# A nanobody against the helix and strand of an L-PSP protein

The target is endoribonuclease L-PSP from Pseudomonadota, or possibly one domain of it. The site combines an N-terminal strand, a helix with a face rich in alanine and leucine, and nearby loops bearing acidic residues.

Target sequence: MFISGQVAMKENGEIEAGGIEAQTRKTMENLIAALALADCTLDDVAKVGVWLDDPRDFWTFNRVYASYFPNGGPARSTVRSQIMVDAKVEIDAVVYKPLG

Starting nanobody: QVQLQESGGGLVQAGGSLKLSCTASGLTFYDNNSGWFRQIARKKREFVASIKGRSGRTNYLDSVKGRFIISRDDAKNTLYLQMNSLKPEDTAVYYCAALRSYRLGGQPNADLYWGQGTQVTVSS

Here is the predicted structure of the unmutated complex.
Amino acid sequence: MFISGQVAMKENGEIEAGGIEAQTRKTMENLIAALALADCTLDDVAKVGVWLDDPRDFWTFNRVYASYFPNGGPARSTVRSQIMVDAKVEIDAVVYKPLG
Amino acid sequence: QVQLQESGGGLVQAGGSLKLSCTASGLTFYDNNSGWFRQIARKKREFVASIKGRSGRTNYLDSVKGRFIISRDDAKNTLYLQMNSLKPEDTAVYYCAALRSYRLGGQPNADLYWGQGTQVTVSS
Repeated sequence: MFISGQVAMKENGEIEAGGIEAQTRKTMENLIAALALADCTLDDVAKVGVWLDDPRDFWTFNRVYASYFPNGGPARSTVRSQIMVDAKVEIDAVVYKPLG
Repeated sequence: QVQLQESGGGLVQAGGSLKLSCTASGLTFYDNNSGWFRQIARKKREFVASIKGRSGRTNYLDSVKGRFIISRDDAKNTLYLQMNSLKPEDTAVYYCAALRSYRLGGQPNADLYWGQGTQVTVSS
């Protein structure tokens, strides 16, 4: 299952106003919420795609992101790209959870 | 456009009950996974309960198991959360959420949507 790209969108439809740290946290929380509705967790994520608007944000982004994977995370692609909404980061996920 | 709208929040005494509703347009709960999340003051948003599309299989946060019941009425396209034996720590803004599923190029995809939230306050 592919989870569509998440951005730091609040429940009211507005993008989180903070910098890359705040937006990375909100984006990860939104990903976790989508996973929970699919009866999955971050441990079920097989691959992650990351789009960063500003490459100067990379190290701050990466520090916050890594905190969600204390034992290592899935394979990740990270690229610089302008995002279609006014957001600093977008993250999608490929989810694999075998039944049984 | 997908829209979700919660109702049924309010003030209730500890030990009381409350039933939340969420109506949807732009998707059906029958075809899509949905659930409830809550935002407790000064805490991260947390998962409360989910119900799978089609099968209706449910899942619950451990601290609400046996007290909360998620259900849906597919004819009314309405999601419910029956909250029983309410405690002050259940005080939160409750959000309806849906994971709209579709196929793109034969691949299963999902988009997350939120309601606006409804306040539940449990007094001691």

Numbering is sequential along each chain, with no antibody scheme. Structures and binding outcomes alike were computed, with no experiment behind them.

Initially, the binder's N33, F37, F47, L99 and L112 lay against the target helix, while CDR3 residues P108 and A110 made backbone hydrogen bonds to the target's first residues. The binder's R45 and R57 formed salt bridges with target E11 and D39, respectively. Each variant was built on the baseline, the best design up to that point.

## CDR3 and the acidic rim

The first variant combined L99→F, N109→Y, A110→S and D111→Y, which seemed to hurt predicted binding. F99 reached target I3 and kept A34 but left L37 and A38, while S110 lost its backbone pairing with target F2. Bulkier side chains may have shifted the loop, though no single substitution could be blamed.

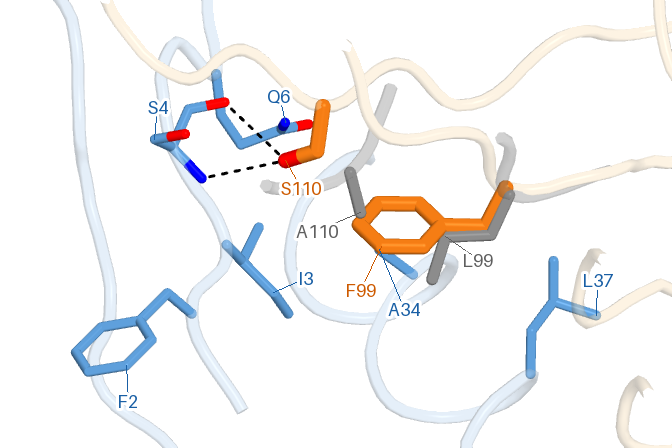
A110→S and L99→F near target F2, I3, S4, A34 and L37, with the old binder laid onto the new pose, old side chains gray, new ones orange and target residues blue. The close-ups each come from a single predicted structure, whose polar contacts are dashed; a bond that most other predictions lack is treated as absent in the text.

For this binder, K52→R in CDR2 was predicted to be about neutral. Lysine had rested against target D39, and arginine formed a salt bridge with it. Such pairs often gain little when water competes for both charges.

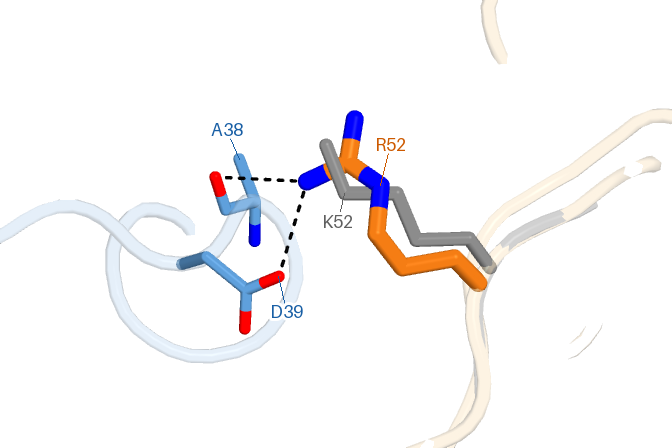
K52→R beside target A38 and D39.

With D111→S in CDR3, the binder was expected to bind about equally well. Serine kept aspartate's hydrogen bond to target S4, suggesting that this contact did not need a negative charge.

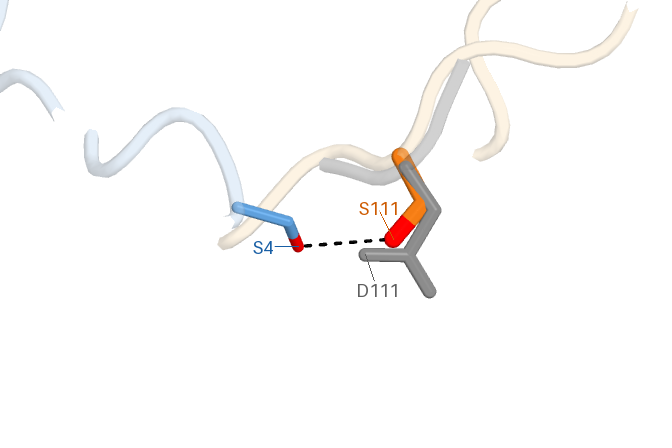
D111→S beside target S4.

## The helical face and the neighboring strand

Together, G35→D, L99→V, Y102→V and P108→F appeared to damage predicted binding severely. No reliable complex emerged, so the new contacts were unknown. The binder's G35 in CDR1 had only grazed target L37, and aspartate there may have forced a charge against a nonpolar surface.

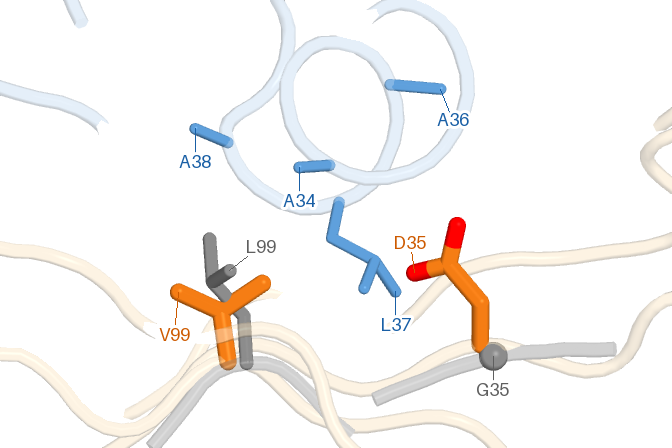
L99→V and G35→D near target A34, A36, L37 and A38.

The set S50→D, L99→Y, P108→L and L112→R greatly hindered modelled binding. Its placement on the target was uncertain. The binder's S50 had been near target A36 and L37, and its L112 against A34, so both new charges probably faced hydrophobic surface.

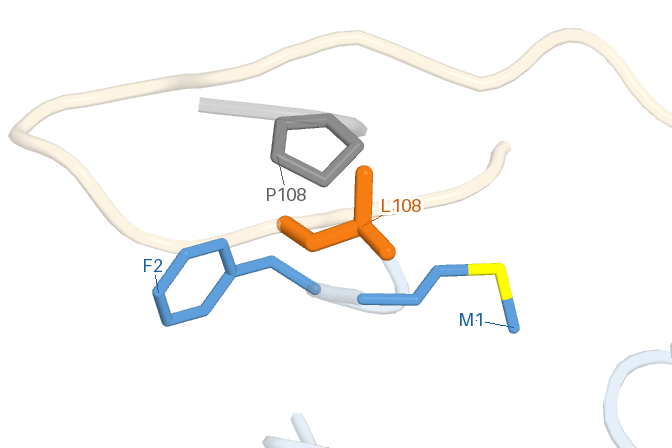
P108→L near target M1 and F2, with the variant laid onto the earlier design's pose.

Given L99→I alone, the nanobody was predicted to bind worse. Isoleucine still touched target A34 and L37 but no longer A38. It has leucine's size but branches closer to the backbone, so shape seemed to matter here.

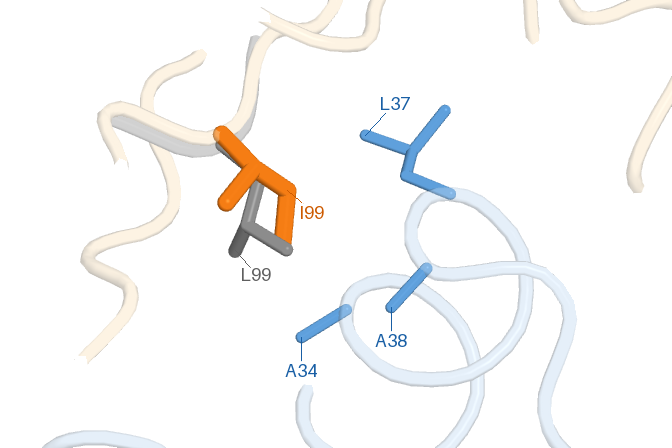
L99→I against target A34, L37 and A38.

A110→V looked helpful to predicted binding, and this variant became the baseline. Valine preserved the backbone hydrogen bonds to target F2 and S4 and the contact with M1, while also reaching I3. Its extra methyl groups plausibly filled hydrophobic space beside the strand.

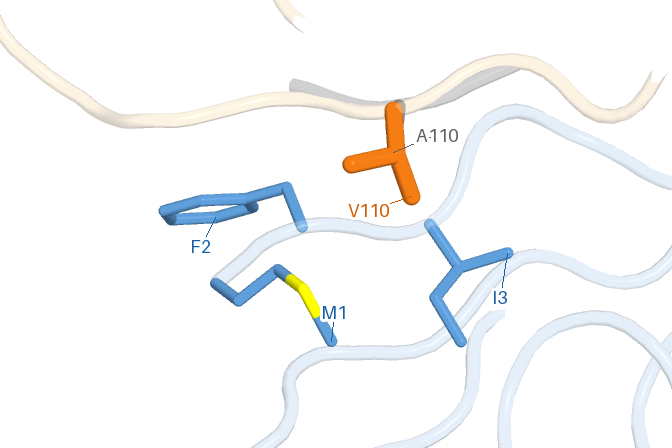
A110→V beside target M1, F2 and I3.

In this design, G35→L was a large setback for computed binding. The binder could no longer be placed with confidence. Even a nonpolar side chain fared badly next to target L37, suggesting a lack of room that could also have affected aspartate earlier.

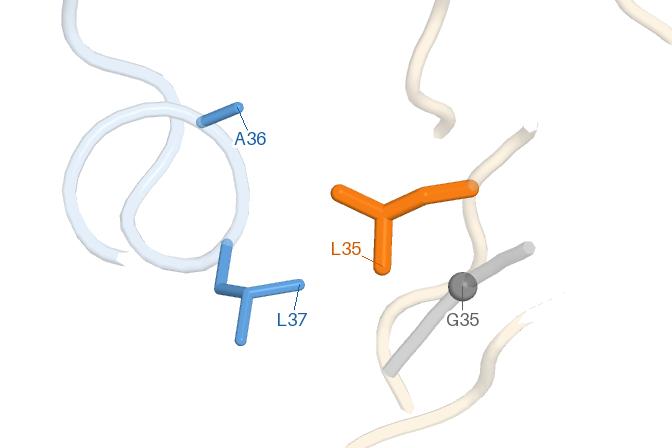
G35→L near target A36 and L37.

When G35→D, R57→V, N109→L and L112→M were combined, the binder was expected to bind far worse. There was no trustworthy arrangement to inspect. The variant again crowded position 35 and also removed the arginine that had paired with target D39, leaving methionine's own effect unknown.

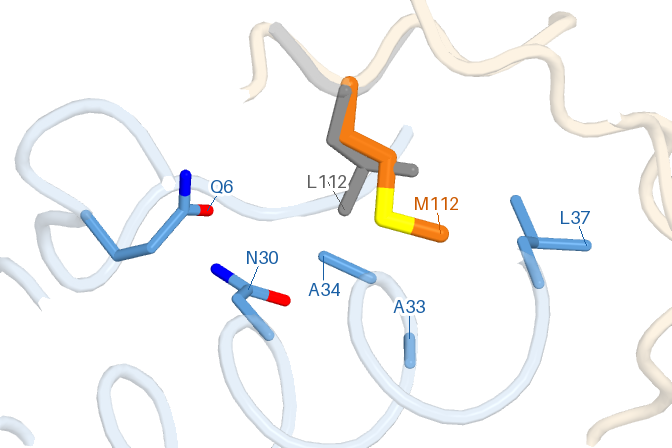
L112→M near target N30, A33, A34 and L37, with the variant laid onto the earlier design's pose.

N109→V seemed to make little difference to predicted binding. Both side chains lay against target F2, so that contact apparently did not rely on asparagine's amide.

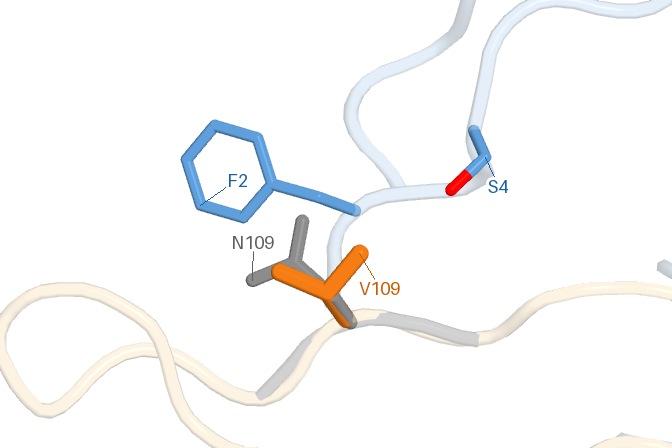
N109→V beside target F2 and S4.

As a group, N33→Y, N59→H, Y102→T and L112→W sharply weakened modelled binding. No convincing docked structure resulted. The binder's N33 had hydrogen bonded to the backbone of target L37, and its L112 had touched A34; large rings may have fitted neither spot.

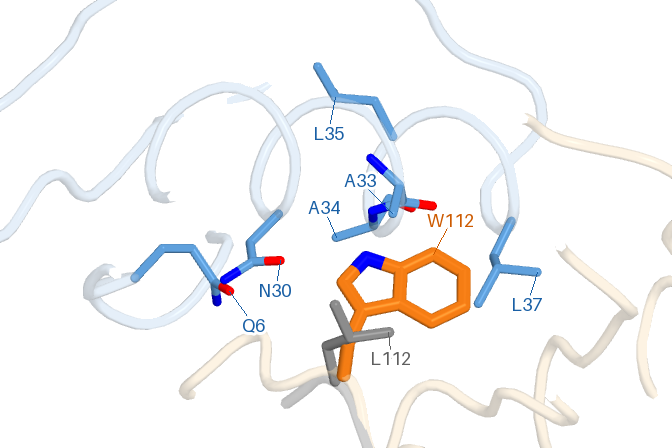
L112→W near target N30, A33, A34 and L37, with the variant laid onto the earlier design's pose.

With N33→Q, S50→F, L99→G and N109→S, the nanobody was predicted to bind much worse. The pose was again unresolved. Glycine removed the side chain covering target A34, L37 and A38, while phenylalanine added bulk near A36 and L37. Either could have upset the fit.

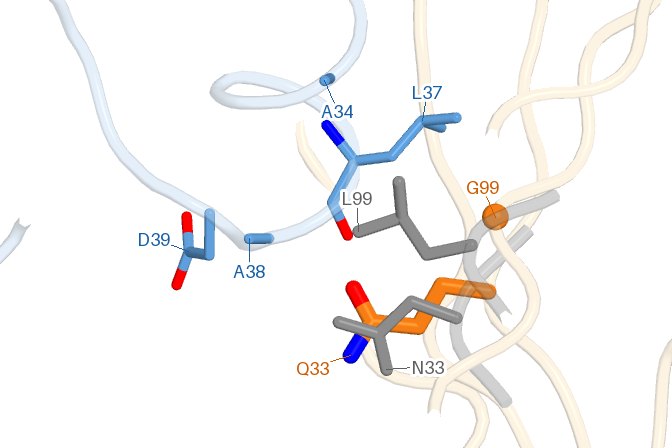
L99→G and N33→Q near target A34, L37, A38 and D39.

## The outer parts of CDR2 and CDR3

The combination K52→R, S55→D, Q107→P and V110→A appeared to matter little for predicted binding. None of the new residues held a stable target contact, and the binder's P108 lost its backbone bond to target F2 while meeting V7 and V85. The contacts did not explain why so much rearrangement cost so little.

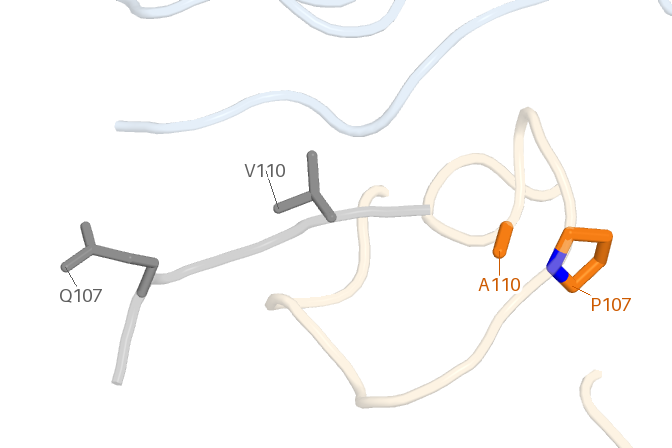
V110→A and Q107→P, with the old binder laid onto the new pose and no target residue close enough to draw.

For this nanobody, L104→R was roughly neutral in the prediction. Neither side chain consistently touched the target, so the new charge probably faced solvent.

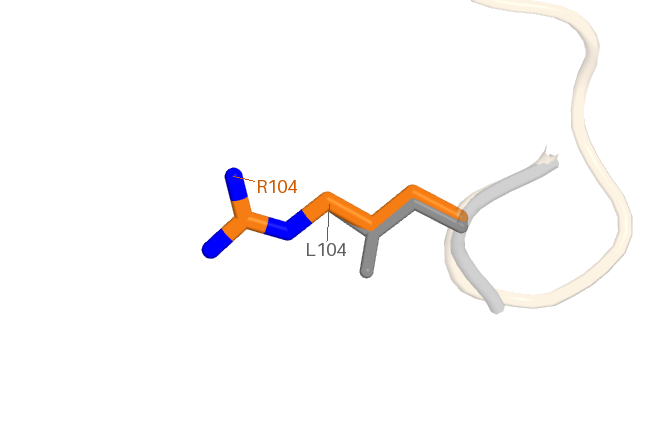
L104→R, with no target residue close enough to draw.

Once R54→G, R100→P, L104→R and N109→V were made together, the binder was expected to bind better, and all were carried forward. Positions 54, 100 and 104 stayed off the target, and V109 only brushed target F2 and S4. The binder's D111 now rested on target S4 and hydrogen bonded to Q6 instead. L104→R and N109→V had each been neutral alone, so glycine or proline may have reshaped the loops, though neither was tested separately.

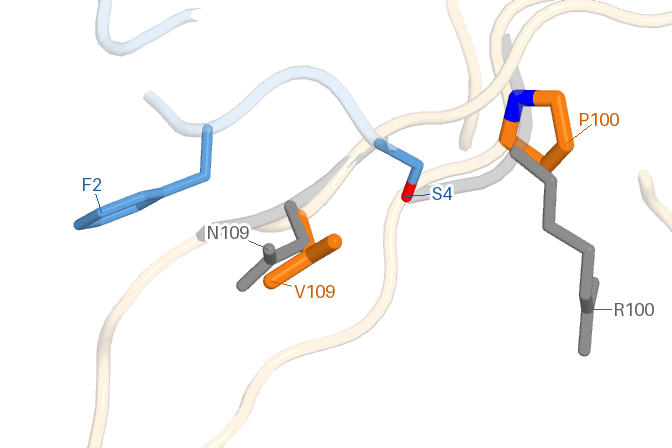
N109→V and R100→P, with target F2 and S4.

## Between the helix and the strand

L99→A seemed to harm predicted binding. Alanine touched target L37 but lost A34 and A38, and the binder's V110 also lost target I3. As with isoleucine, the replacement apparently fitted the helix less well than leucine, this time by being too small.

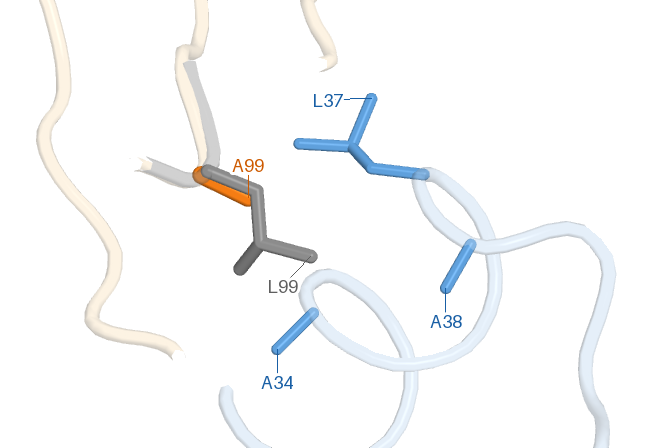
L99→A against target A34, L37 and A38.

Here, P108→E left modelled binding about unchanged. Glutamate retained both the contact with target M1 and the backbone hydrogen bond to F2, suggesting that proline's ring was dispensable.

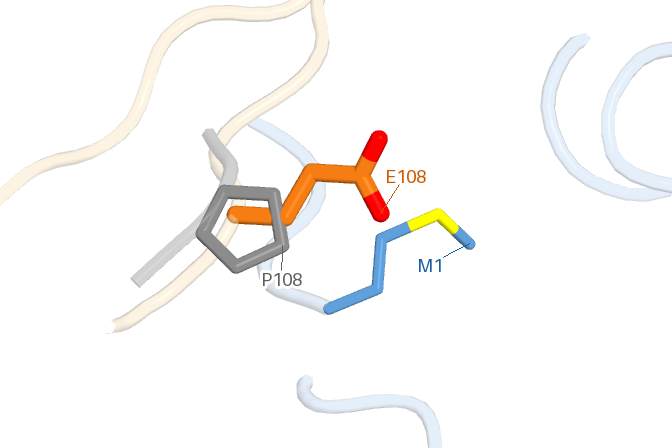
P108→E beside target M1.

## The loops around the helix

With S55→D, S101→R, Y102→V and R103→V, the nanobody was predicted to bind better, giving a new baseline. None of these positions touched the target steadily before or after. The binder's V109 settled against target F2 and S4, while its Q107 and P108 lost contacts with F2 and its L99 left target A38. An indirect change in loop shape was plausible, but the contacts did not explain the gain.

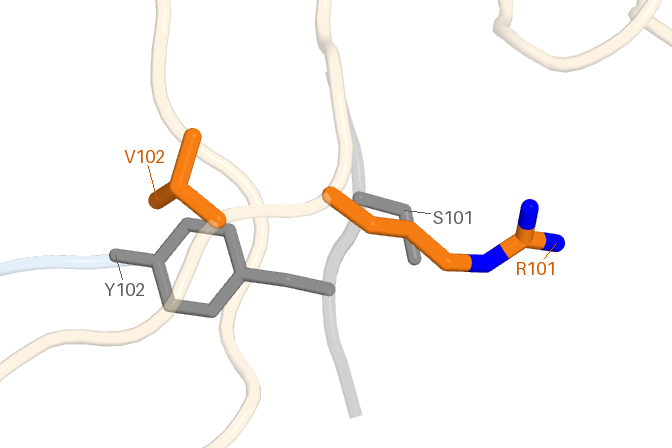
Y102→V and S101→R, with the old binder laid onto the new pose and no target residue close enough to draw.

N33→L in CDR1 appeared to reduce predicted binding. Leucine lay against target L37 and A38 but could not reproduce asparagine's hydrogen bond to the L37 backbone. The added nonpolar contact apparently did not repay that loss.

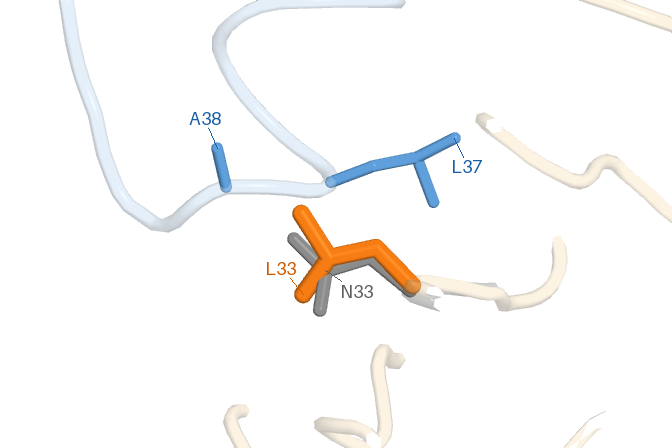
N33→L beside target L37 and A38.

## What this target wants from a binder

The best design carried R54→G, S55→D, R100→P, S101→R, Y102→V, R103→V, L104→R, N109→V and A110→V. It was predicted to bind far better than the starting nanobody, with a confidently modelled interface.

Final nanobody: QVQLQESGGGLVQAGGSLKLSCTASGLTFYDNNSGWFRQIARKKREFVASIKGGDGRTNYLDSVKGRFIISRDDAKNTLYLQMNSLKPEDTAVYYCAALPRVVRGGQPVVDLYWGQGTQVTVSS

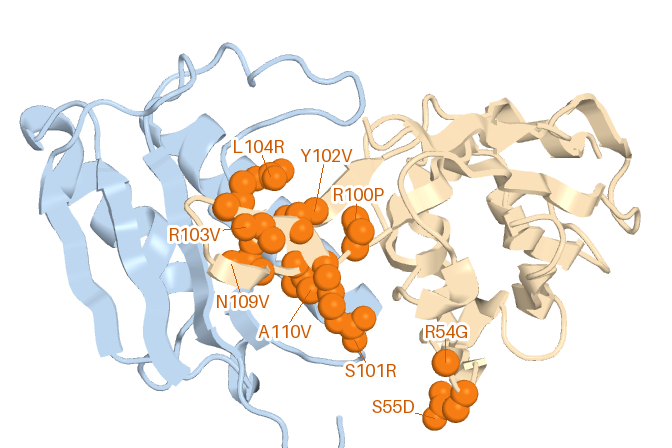
The final complex, with the target pale blue, the binder pale orange and side chains that differ from the start as orange spheres.

On the helix, the predictions favor leucine at binder position 99, against target A34 and L37, over isoleucine or alanine. They also favor asparagine at 33, hydrogen bonding to the target backbone, and glycine at 35, where space appears tight.

Along the strand, they favor valine at binder position 110, pairing its backbone with target F2 and S4 while covering M1 and I3. Binder positions 108, 109 and 111 were more forgiving, accepting glutamate, valine and serine, respectively.

The framework also carried the final interface: binder F37, F47 and W114 covered target A33, A36 and L37, and R45 paired with target E11. These were never varied, so their ideal side chains remain unknown.

The predictions argue against filling binder position 35, reshaping L99 or giving up the hydrogen bond from N33. Charges or large rings at 50 and 112 also look risky, though they appeared only alongside other substitutions. Loop positions away from the target remain worth varying, since they featured in both combinations that improved predicted binding.